Engineer: The target is the bacterial protein ElaA: MPAWICKPHAELTPAELYAILRLRSEVFVVEQNCVFLDMDGKDLLGQTEHLMAWQDGALLAYSRLLEPALNDGQAVIGRVITAPAARGTGLGHELMRRAKAEVARLWPGQPVYLGAQARLKGYYGGHGFVPVTEEYIEDGIPHVGMLLQEAA

The starting nanobody, numbered sequentially along its chain, is: QVQLQESGGGLVQAGGSLRLSCAASGRTSSIPRMGWFRQAPGKEREFVAAIWFITKTTNYADSVKGRFTISRDNAKNTVYLQMNSLKPEDTAVYYCAAIALRGSRGLKRYWGQGTQVTVSS

Modelled complex:
Amino acid sequence: MPAWICKPHAELTPAELYAILRLRSEVFVVEQNCVFLDMDGKDLLGQTEHLMAWQDGALLAYSRLLEPALNDGQAVIGRVITAPAARGTGLGHELMRRAKAEVARLWPGQPVYLGAQARLKGYYGGHGFVPVTEEYIEDGIPHVGMLLQEAA
Amino acid sequence: QVQLQESGGGLVQAGGSLRLSCAASGRTSSIPRMGWFRQAPGKEREFVAAIWFITKTTNYADSVKGRFTISRDNAKNTVYLQMNSLKPEDTAVYYCAAIALRGSRGLKRYWGQGTQVTVSS
């Protein structure tokens, strides 16, 4: 069972930060063959939180949680990753469940936004997100903006 | 291109009300979100309120919750900001903002020219 940790950026060790950035580079840039500037200036800004799953010294799942005050009044779940070795194990669903729980704890009552790759719209839909934009191209990949549907 | 036209600013006594409006025009496939920001002299532009059109989800800065209401005219790309119980601290230039698709090049934010709101004590 992985160990789940959610930390504000200021509490990250250099080793944790390096592991996060290495995993993001491996998956988003190398594996997906997508050249873009992944380190966008938000990783060490404000109240940014880093949600991590660790097992045997390896980072297996990750998401970045951004505060509403710096994101037009909405929390943002982004950089959603399951490491290749951990795919197909249900860990991606656990990551999303925990990401939603953490943003609700950190910023209660705020809208939650996610810019999804369009091919994953059904996956995020299963976690309660609904499309709020048309499809658009970002970094060469079709995306759709999605908003978490709050219970009535 | 999306063009935003604000109206409704002015001078008002503390405790009073104003209603701002913003009409969006131009050639675009959709405008999924519109909102309001404000900037007081010497300060950074700050978020005030916004609405996602499809879900009608609204959100507000903490400093204006319960006093300001954003709404939309469903027949037009027009949003309103009803500002009640105004305080001198609400004095600022209010900017309409929209998020819109720019062809296939992704979402882009557009700004209006701004309208002055001055709240006297």

Analyst: All structures and binding effects here are model predictions, and experiments might show something different.

Engineer: What does Leu107→Asp do? That CDR3 leucine rests against the target's Thr133 and Tyr136.

Analyst: It is expected to hurt. The aspartate sits near target Asp72, and binder Leu101 loses touch with target Tyr136. Like-charge repulsion and lost hydrophobic packing probably both contribute.

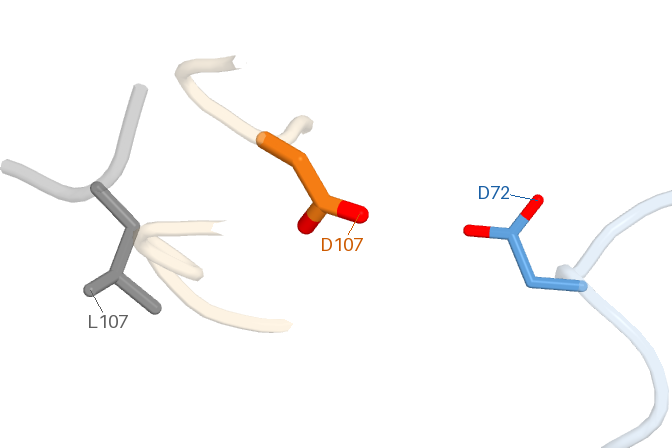
Leu107→Asp near target Asp72, with the old binder overlaid on the new pose; close-ups show old side chains gray, new ones orange and target residues blue. Dashes in these pictures mark polar contacts in a single prediction; the discussion ignores those that don't recur across predictions.

Engineer: And Arg33→Tyr/Thr55→Val/Ser104→Gly/Leu107→Pro? Arg33, in CDR1, hydrogen-bonds to the backbone of target Asp72. Thr55 grazes target Val130, Val132 and Leu147, Ser104 grazes target Ile137, and Leu107 has the packing described.

Analyst: This mutant is a much poorer predicted binder, with no reliable placement on the target. Removing a positive charge beside an aspartate could matter, but the mutations cannot be separated.

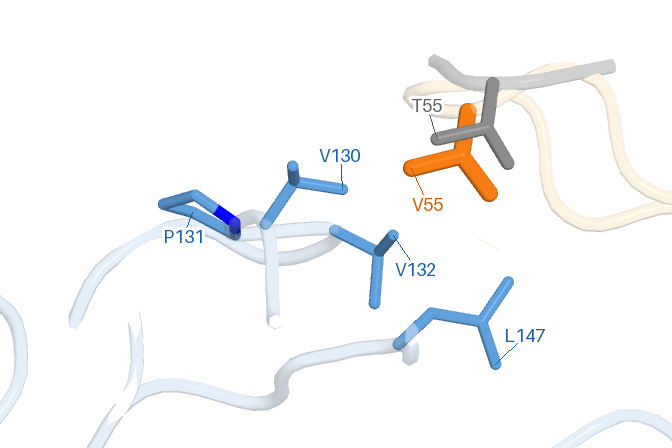
Thr55→Val, overlaid on the parent pose, with target Val130, Val132 and Leu147.

Engineer: What about Asn59→His? This CDR2 asparagine hydrogen-bonds to the backbone of target Asp72 and Gly73 and touches target Pro111.

Analyst: The mutant is a poorer predicted binder. Histidine keeps the Pro111 contact but loses the hydrogen bonds. Binder Trp52 also leaves target Leu147, while binder Ile54 and Arg109 gain some packing. The ring probably cannot meet this backbone as the small amide does.

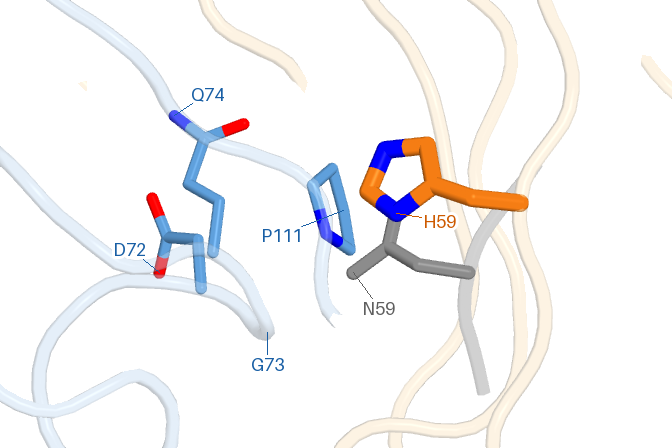
Asn59→His with target Asp72, Gly73, Gln74 and Pro111.

Engineer: Take Ser29→Ile/Pro32→Glu/Arg33→Leu/Asn59→Gln. Ser29 brushes target Glu134, Pro32 rests on target Thr133, and Arg33 and Asn59 both bond to the target backbone at Asp72.

Analyst: That is expected to hurt badly, and no dependable pose emerges. Changing both hydrogen-bond partners of that loop is a plausible cause, as is adding a glutamate near an acidic surface.

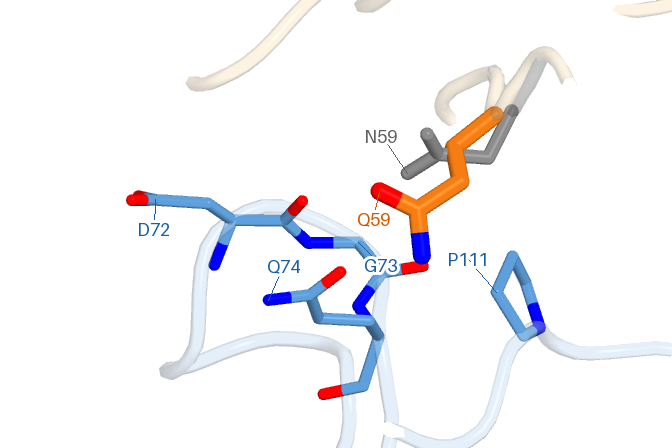
Asn59→Gln, overlaid on the parent pose, with target Asp72, Gly73, Gln74 and Pro111.

Engineer: How does Arg33→Tyr/Gly106→Pro/Leu107→Ser/Arg109→Asn fare? Both arginines engage target Asp72, Arg109 through a salt bridge. Gly106 skims target Tyr136 and Ile137, and Leu107 lies against target Thr133 and Tyr136.

Analyst: It is a far poorer predicted binder, and its position is uncertain. Losing both arginines may leave the target aspartate uncompensated, though proline could also distort CDR3.

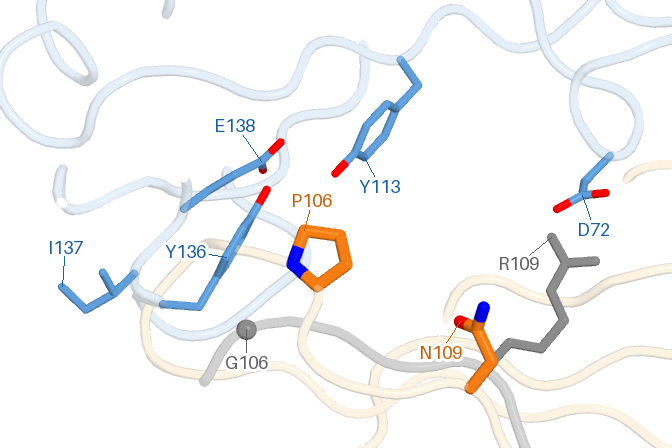
Gly106→Pro/Arg109→Asn, overlaid on the parent pose, with target Asp72, Tyr136 and Ile137.

Engineer: Consider Pro32→Ala/Ile54→Leu/Thr55→Val/Leu107→Pro. Pro32 and Leu107 touch target Thr133, and Leu107 also meets target Tyr136. In CDR2, Ile54 presses on target Val132, which Thr55 only grazes.

Analyst: Predicted binding is about unchanged, so the parent sequence stays. Ala32 keeps its contact and Pro107 retains target Tyr136. Leu54 and Val55 both meet target Val132, and Leu54 adds Thr133. However, binder Arg33 and Trp52 lose their hydrogen bonds to target Asp72 and Gln74. Gains and losses may cancel.

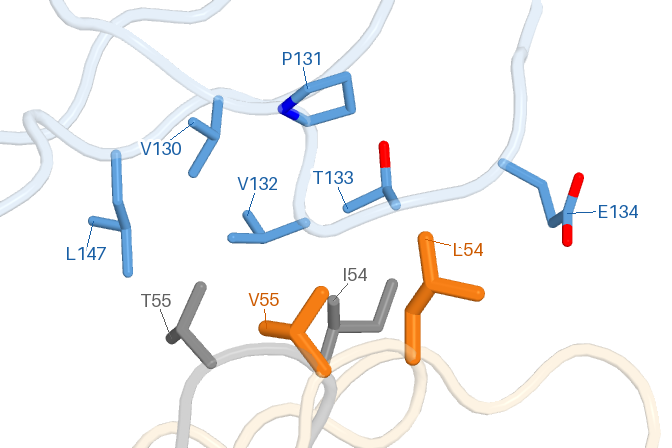
Ile54→Leu/Thr55→Val with target Val132, Thr133 and Leu147.

Engineer: What of Ser29→Asp, where the serine only brushes target Glu134?

Analyst: It is expected to make little difference and is not kept. The aspartate makes no lasting contact, suggesting that this position lies at the margin of the interface.

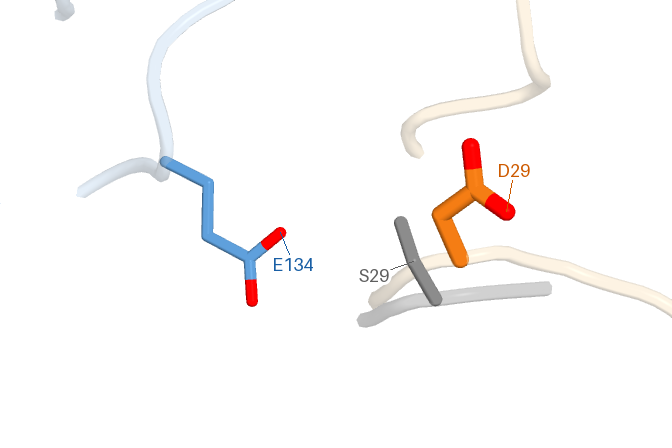
Ser29→Asp with target Glu134.

Engineer: And Leu101→Asn? That CDR3 leucine lies against target Glu134 and Tyr136.

Analyst: This is a better predicted binder and becomes the parent sequence. Asn101 hydrogen-bonds to the backbone of target Glu134 and Glu135, and binder Gly103 gains a backbone-to-backbone hydrogen bond with target Ile137. The amide probably satisfies exposed backbone groups that leucine could only cover, settling CDR3 along the target strand.

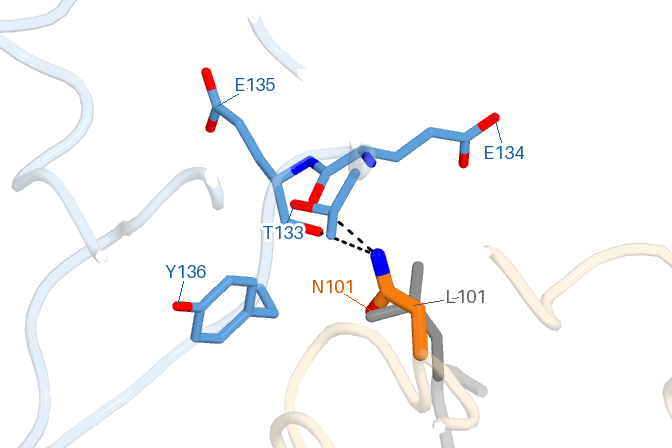
Leu101→Asn with target Thr133, Glu134, Glu135 and Tyr136.

Engineer: What about Ile54→Leu/Thr55→Val/Thr57→Ser/Ile99→Asp? Ile54 and Thr55 now both touch target Val132, Thr57 rests on target Leu147, and Ile99 has no consistent contact.

Analyst: The set is expected to help, and all four mutations enter the parent sequence. Leu54 and Val55 stay on Val132, Ser57 only skims Leu147, and Asp99 makes no lasting contact. Valine may suit the hydrophobic patch better than threonine, but the contacts do not explain the gain or single out a mutation.

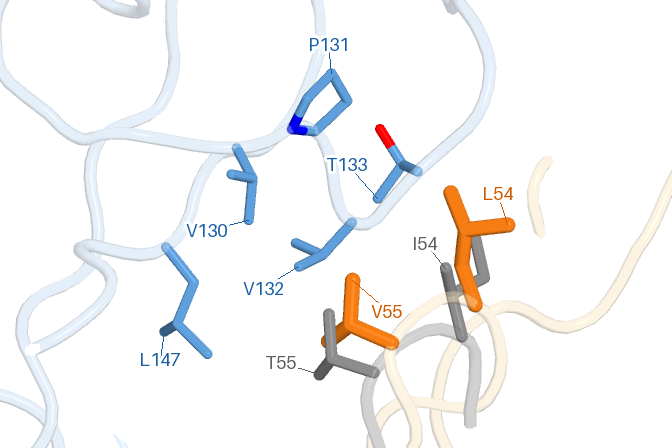
Thr55→Val/Ile54→Leu with target Val130, Val132 and Leu147.

Engineer: Take Arg33→Gly/Ser104→Leu/Leu107→Ile/Arg109→Glu. Both arginines now form salt bridges with target Asp72, Ser104 grazes target Ile137, and Leu107 rests on target Tyr136.

Analyst: It is a much poorer predicted binder, lacking a trustworthy pose. Deleting one positive charge and reversing the other probably makes the approach to Asp72 unfavorable, although the other mutations may contribute.

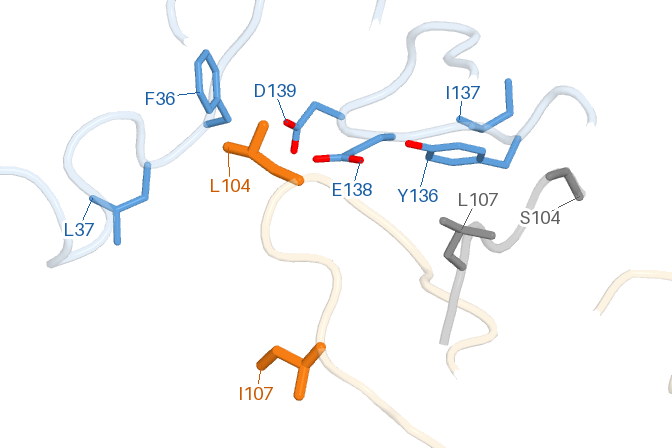
Ser104→Leu/Leu107→Ile, overlaid on the parent pose, with target Tyr136, Ile137 and Glu138.

Engineer: What does Trp52→Val do? This CDR2 tryptophan hydrogen-bonds to target Gln74 and lies against target Tyr113, Val132 and Thr133.

Analyst: This mutation alone is expected to hurt severely, leaving no convincing placement. Valine is probably too small to span those residues, and its side chain cannot donate a hydrogen bond.

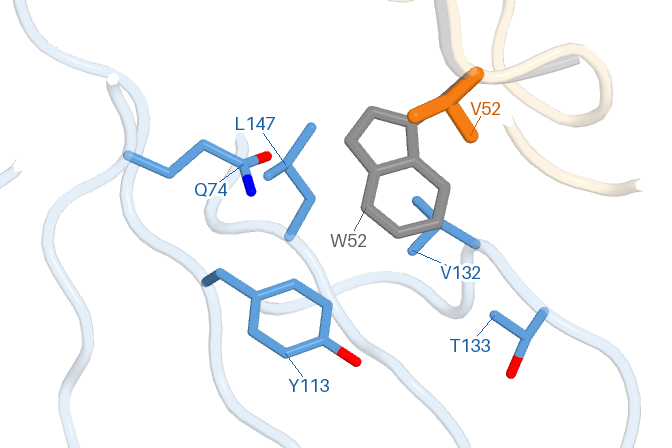
Trp52→Val, overlaid on the parent pose, with target Gln74, Tyr113, Val132 and Thr133.

Engineer: And Pro32→Lys/Asn59→Ser/Asn101→Tyr/Leu107→Ile? Pro32 and Leu107 touch target Thr133 and Tyr136, respectively. Asn59 bonds to the target backbone at Asp72 and touches Pro111, while Asn101 bonds to it at Glu134 and Glu135.

Analyst: The result is a far poorer predicted binder whose pose is unresolved. Replacing both backbone-binding asparagines is a likely reason, though neither is isolated here.

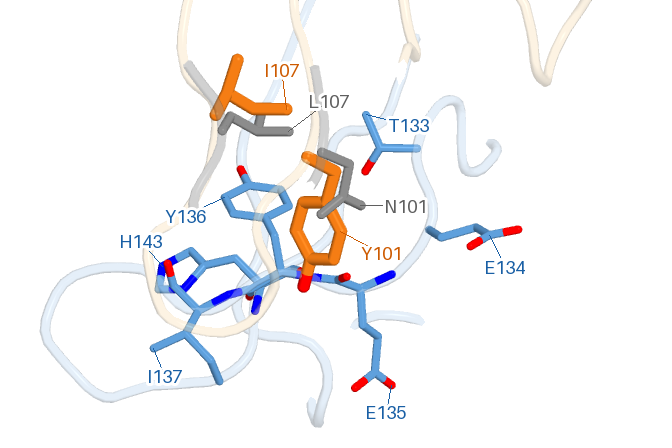
Leu107→Ile/Asn101→Tyr, overlaid on the parent pose, with target Glu134, Glu135 and Tyr136.

Engineer: Consider Ser30→Lys/Trp52→Phe/Leu54→Met/Leu107→Phe. Ser30 brushes target Glu134, Trp52 spans target Gln74, Tyr113, Val132 and Thr133, and the leucines touch target Val132 and Tyr136, respectively.

Analyst: Expect it to hurt greatly. Lys30 still only brushes Glu134, while Met54 and Phe107 add target Thr133. Phe52 gains target Leu147 but loses Thr133 and the Gln74 bond, and binder Asn101 loses its bond to Glu134. The added packing apparently cannot compensate.

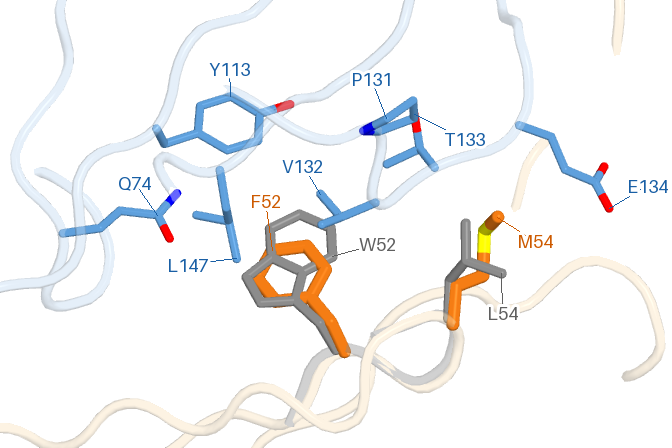
Trp52→Phe/Leu54→Met with target Gln74, Tyr113, Val132 and Thr133.

Engineer: What about Gly103→Ser? The glycine's backbone pairs with that of target Ile137.

Analyst: It is a much poorer predicted binder. That bond survives, but binder Asn101 loses its bond to target Glu135 while gaining packing on Glu134, and binder Leu107 leaves target Tyr136. Glycine may permit a loop shape that even a small side chain disturbs.

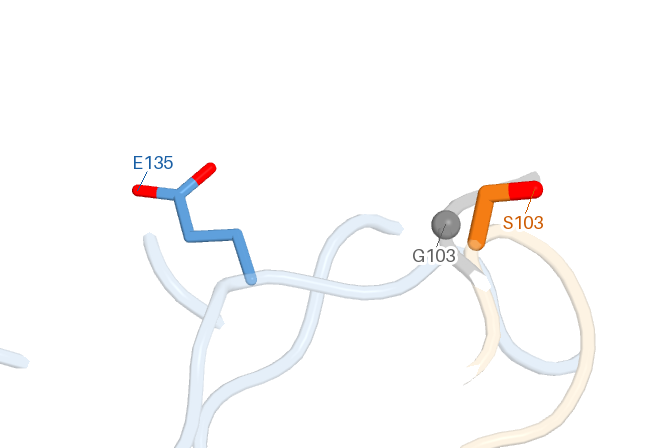
Gly103→Ser with target Glu135.

Engineer: How does Ser30→Arg/Leu54→Ile/Asn59→Gly/Leu107→Phe fare? Ser30 grazes target Glu134, the leucines meet target Val132 and Tyr136, and Asn59 bonds to target Asp72's backbone and touches Pro111.

Analyst: The combination is expected to hurt. Arg30 gains a salt bridge with Glu134, Ile54 keeps Val132, and Phe107 adds target Thr133. Gly59, however, only skims target Gly73 and Pro111. Losing the asparagine's contacts may outweigh a peripheral salt bridge.

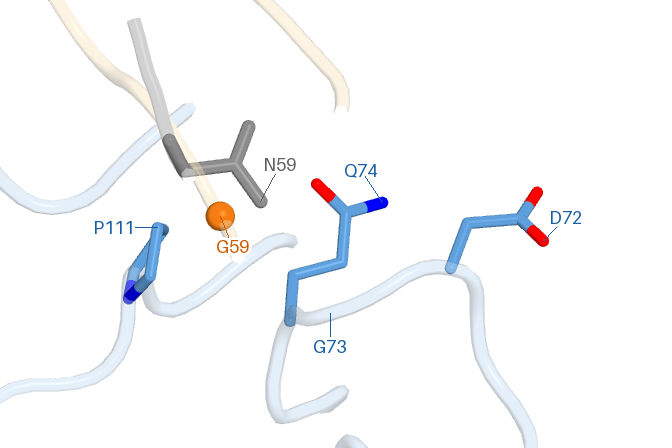
Asn59→Gly with target Asp72, Gly73, Gln74 and Pro111.

Engineer: Take Trp52→Phe/Leu54→Lys/Asn101→Ser/Ser104→Lys. Trp52 bonds to target Gln74 amid its packing, Leu54 touches target Val132, Asn101 holds the target backbone at Glu134 and Glu135, and Ser104 skims target Ile137.

Analyst: This is a far poorer predicted binder. The lysines add no new partners, Phe52 trades target Gln74 and Thr133 for Leu147, and Ser101 merely grazes Glu134. Binder Phe37 leaves target Asp72, and binder Gly103 loses its backbone pairing. Serine may be too short, but the tryptophan's removal confounds that reading.

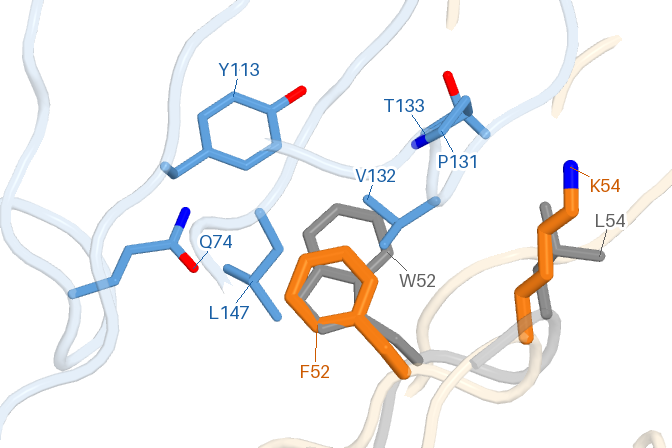
Trp52→Phe/Leu54→Lys with target Gln74, Tyr113, Val132 and Leu147.

Engineer: And Asn59→Tyr/Asn101→Arg/Gly106→Glu/Arg109→Glu? The asparagines hold the target backbone as before, Gly106 skims target Tyr136 and Ile137, and Arg109 pairs with target Asp72.

Analyst: That is expected to hurt badly. The pose shifts, with Tyr59 keeping the Asp72 bond, adding one to target Gln74 and packing more widely. Arg101, Glu106 and Glu109 find no stable partners, and binder Gly103 and Leu107 lose their hold on target Ile137 and Tyr136. CDR3's disengagement probably dominates.

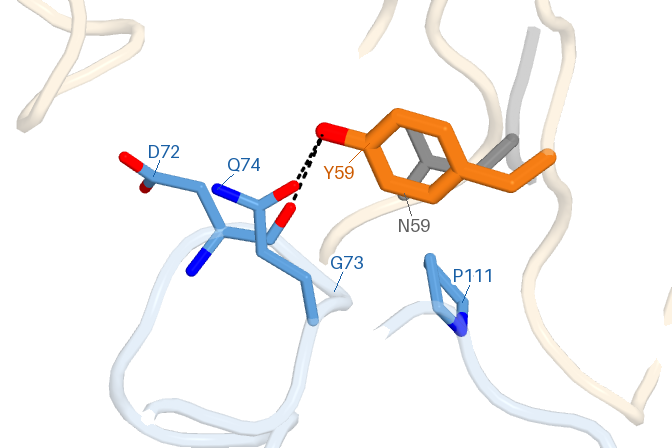
Asn59→Tyr with target Asp72, Gly73, Gln74 and Pro111.

Engineer: What about Trp52→Phe alone, given the tryptophan's bond to target Gln74 and packing on Tyr113, Val132 and Thr133?

Analyst: By itself it makes a much poorer predicted binder. Phenylalanine keeps that packing and adds target Leu147, but loses the hydrogen bond. Binder Phe37, Asn101 and Gly103 also lose contacts with target Asp72, Glu134 and Ile137, respectively. An earlier mutant lost the Gln74 bond without an overall penalty, so the indole's size and shape probably matter too.

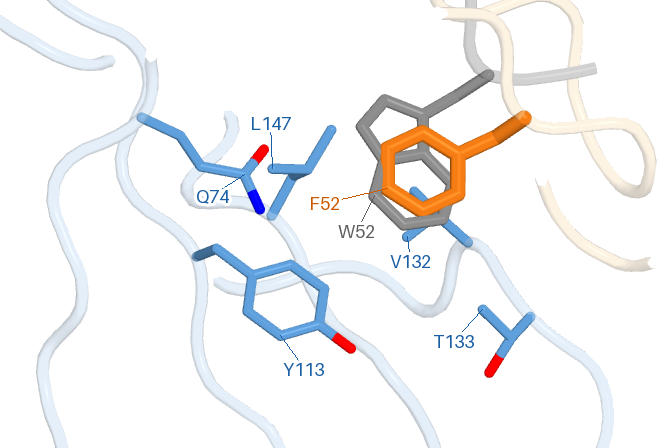
Trp52→Phe with target Gln74, Tyr113, Val132, Thr133 and Leu147.

Engineer: Which design comes out best?

Analyst: The one carrying Ile54→Leu/Thr55→Val/Thr57→Ser/Ile99→Asp/Leu101→Asn is a far better predicted binder than the start, with a confidently modelled interface: QVQLQESGGGLVQAGGSLRLSCAASGRTSSIPRMGWFRQAPGKEREFVAAIWFLVKSTNYADSVKGRFTISRDNAKNTVYLQMNSLKPEDTAVYYCAADANRGSRGLKRYWGQGTQVTVSS

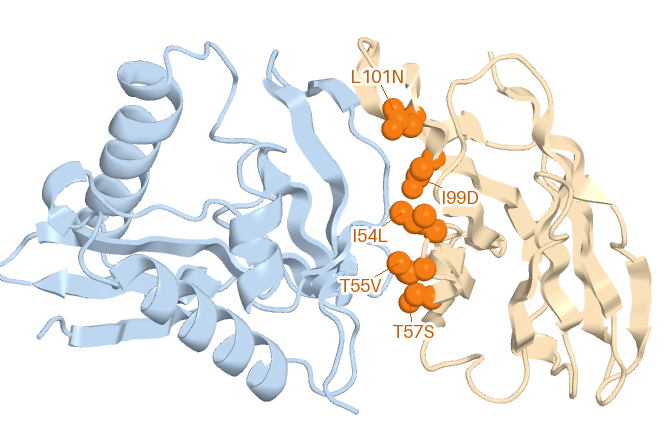
The final complex, with the target pale blue, the binder pale orange and side chains that differ from the start as orange spheres.

Engineer: What does this target want from a binder?

Analyst: The predictions favor tryptophan at binder position 52, spanning target Gln74, Tyr113, Val132 and Thr133. They favor asparagines at 59 and 101 to bond with the target backbone, and glycine at 103 beside target Ile137. Around target Asp72, the best design has framework Phe37 and Phe47 alongside Arg33 and Arg109, although neither arginine is changed alone. Nonpolar side chains at 54 and 55 appear to suit target Val132, as do those at 32 and 107 for target Thr133 and Tyr136.

The predictions argue against shrinking binder Trp52, adding a side chain at 103, placing negative charge near target Asp72, or trading the asparagines' backbone hydrogen bonds for extra packing.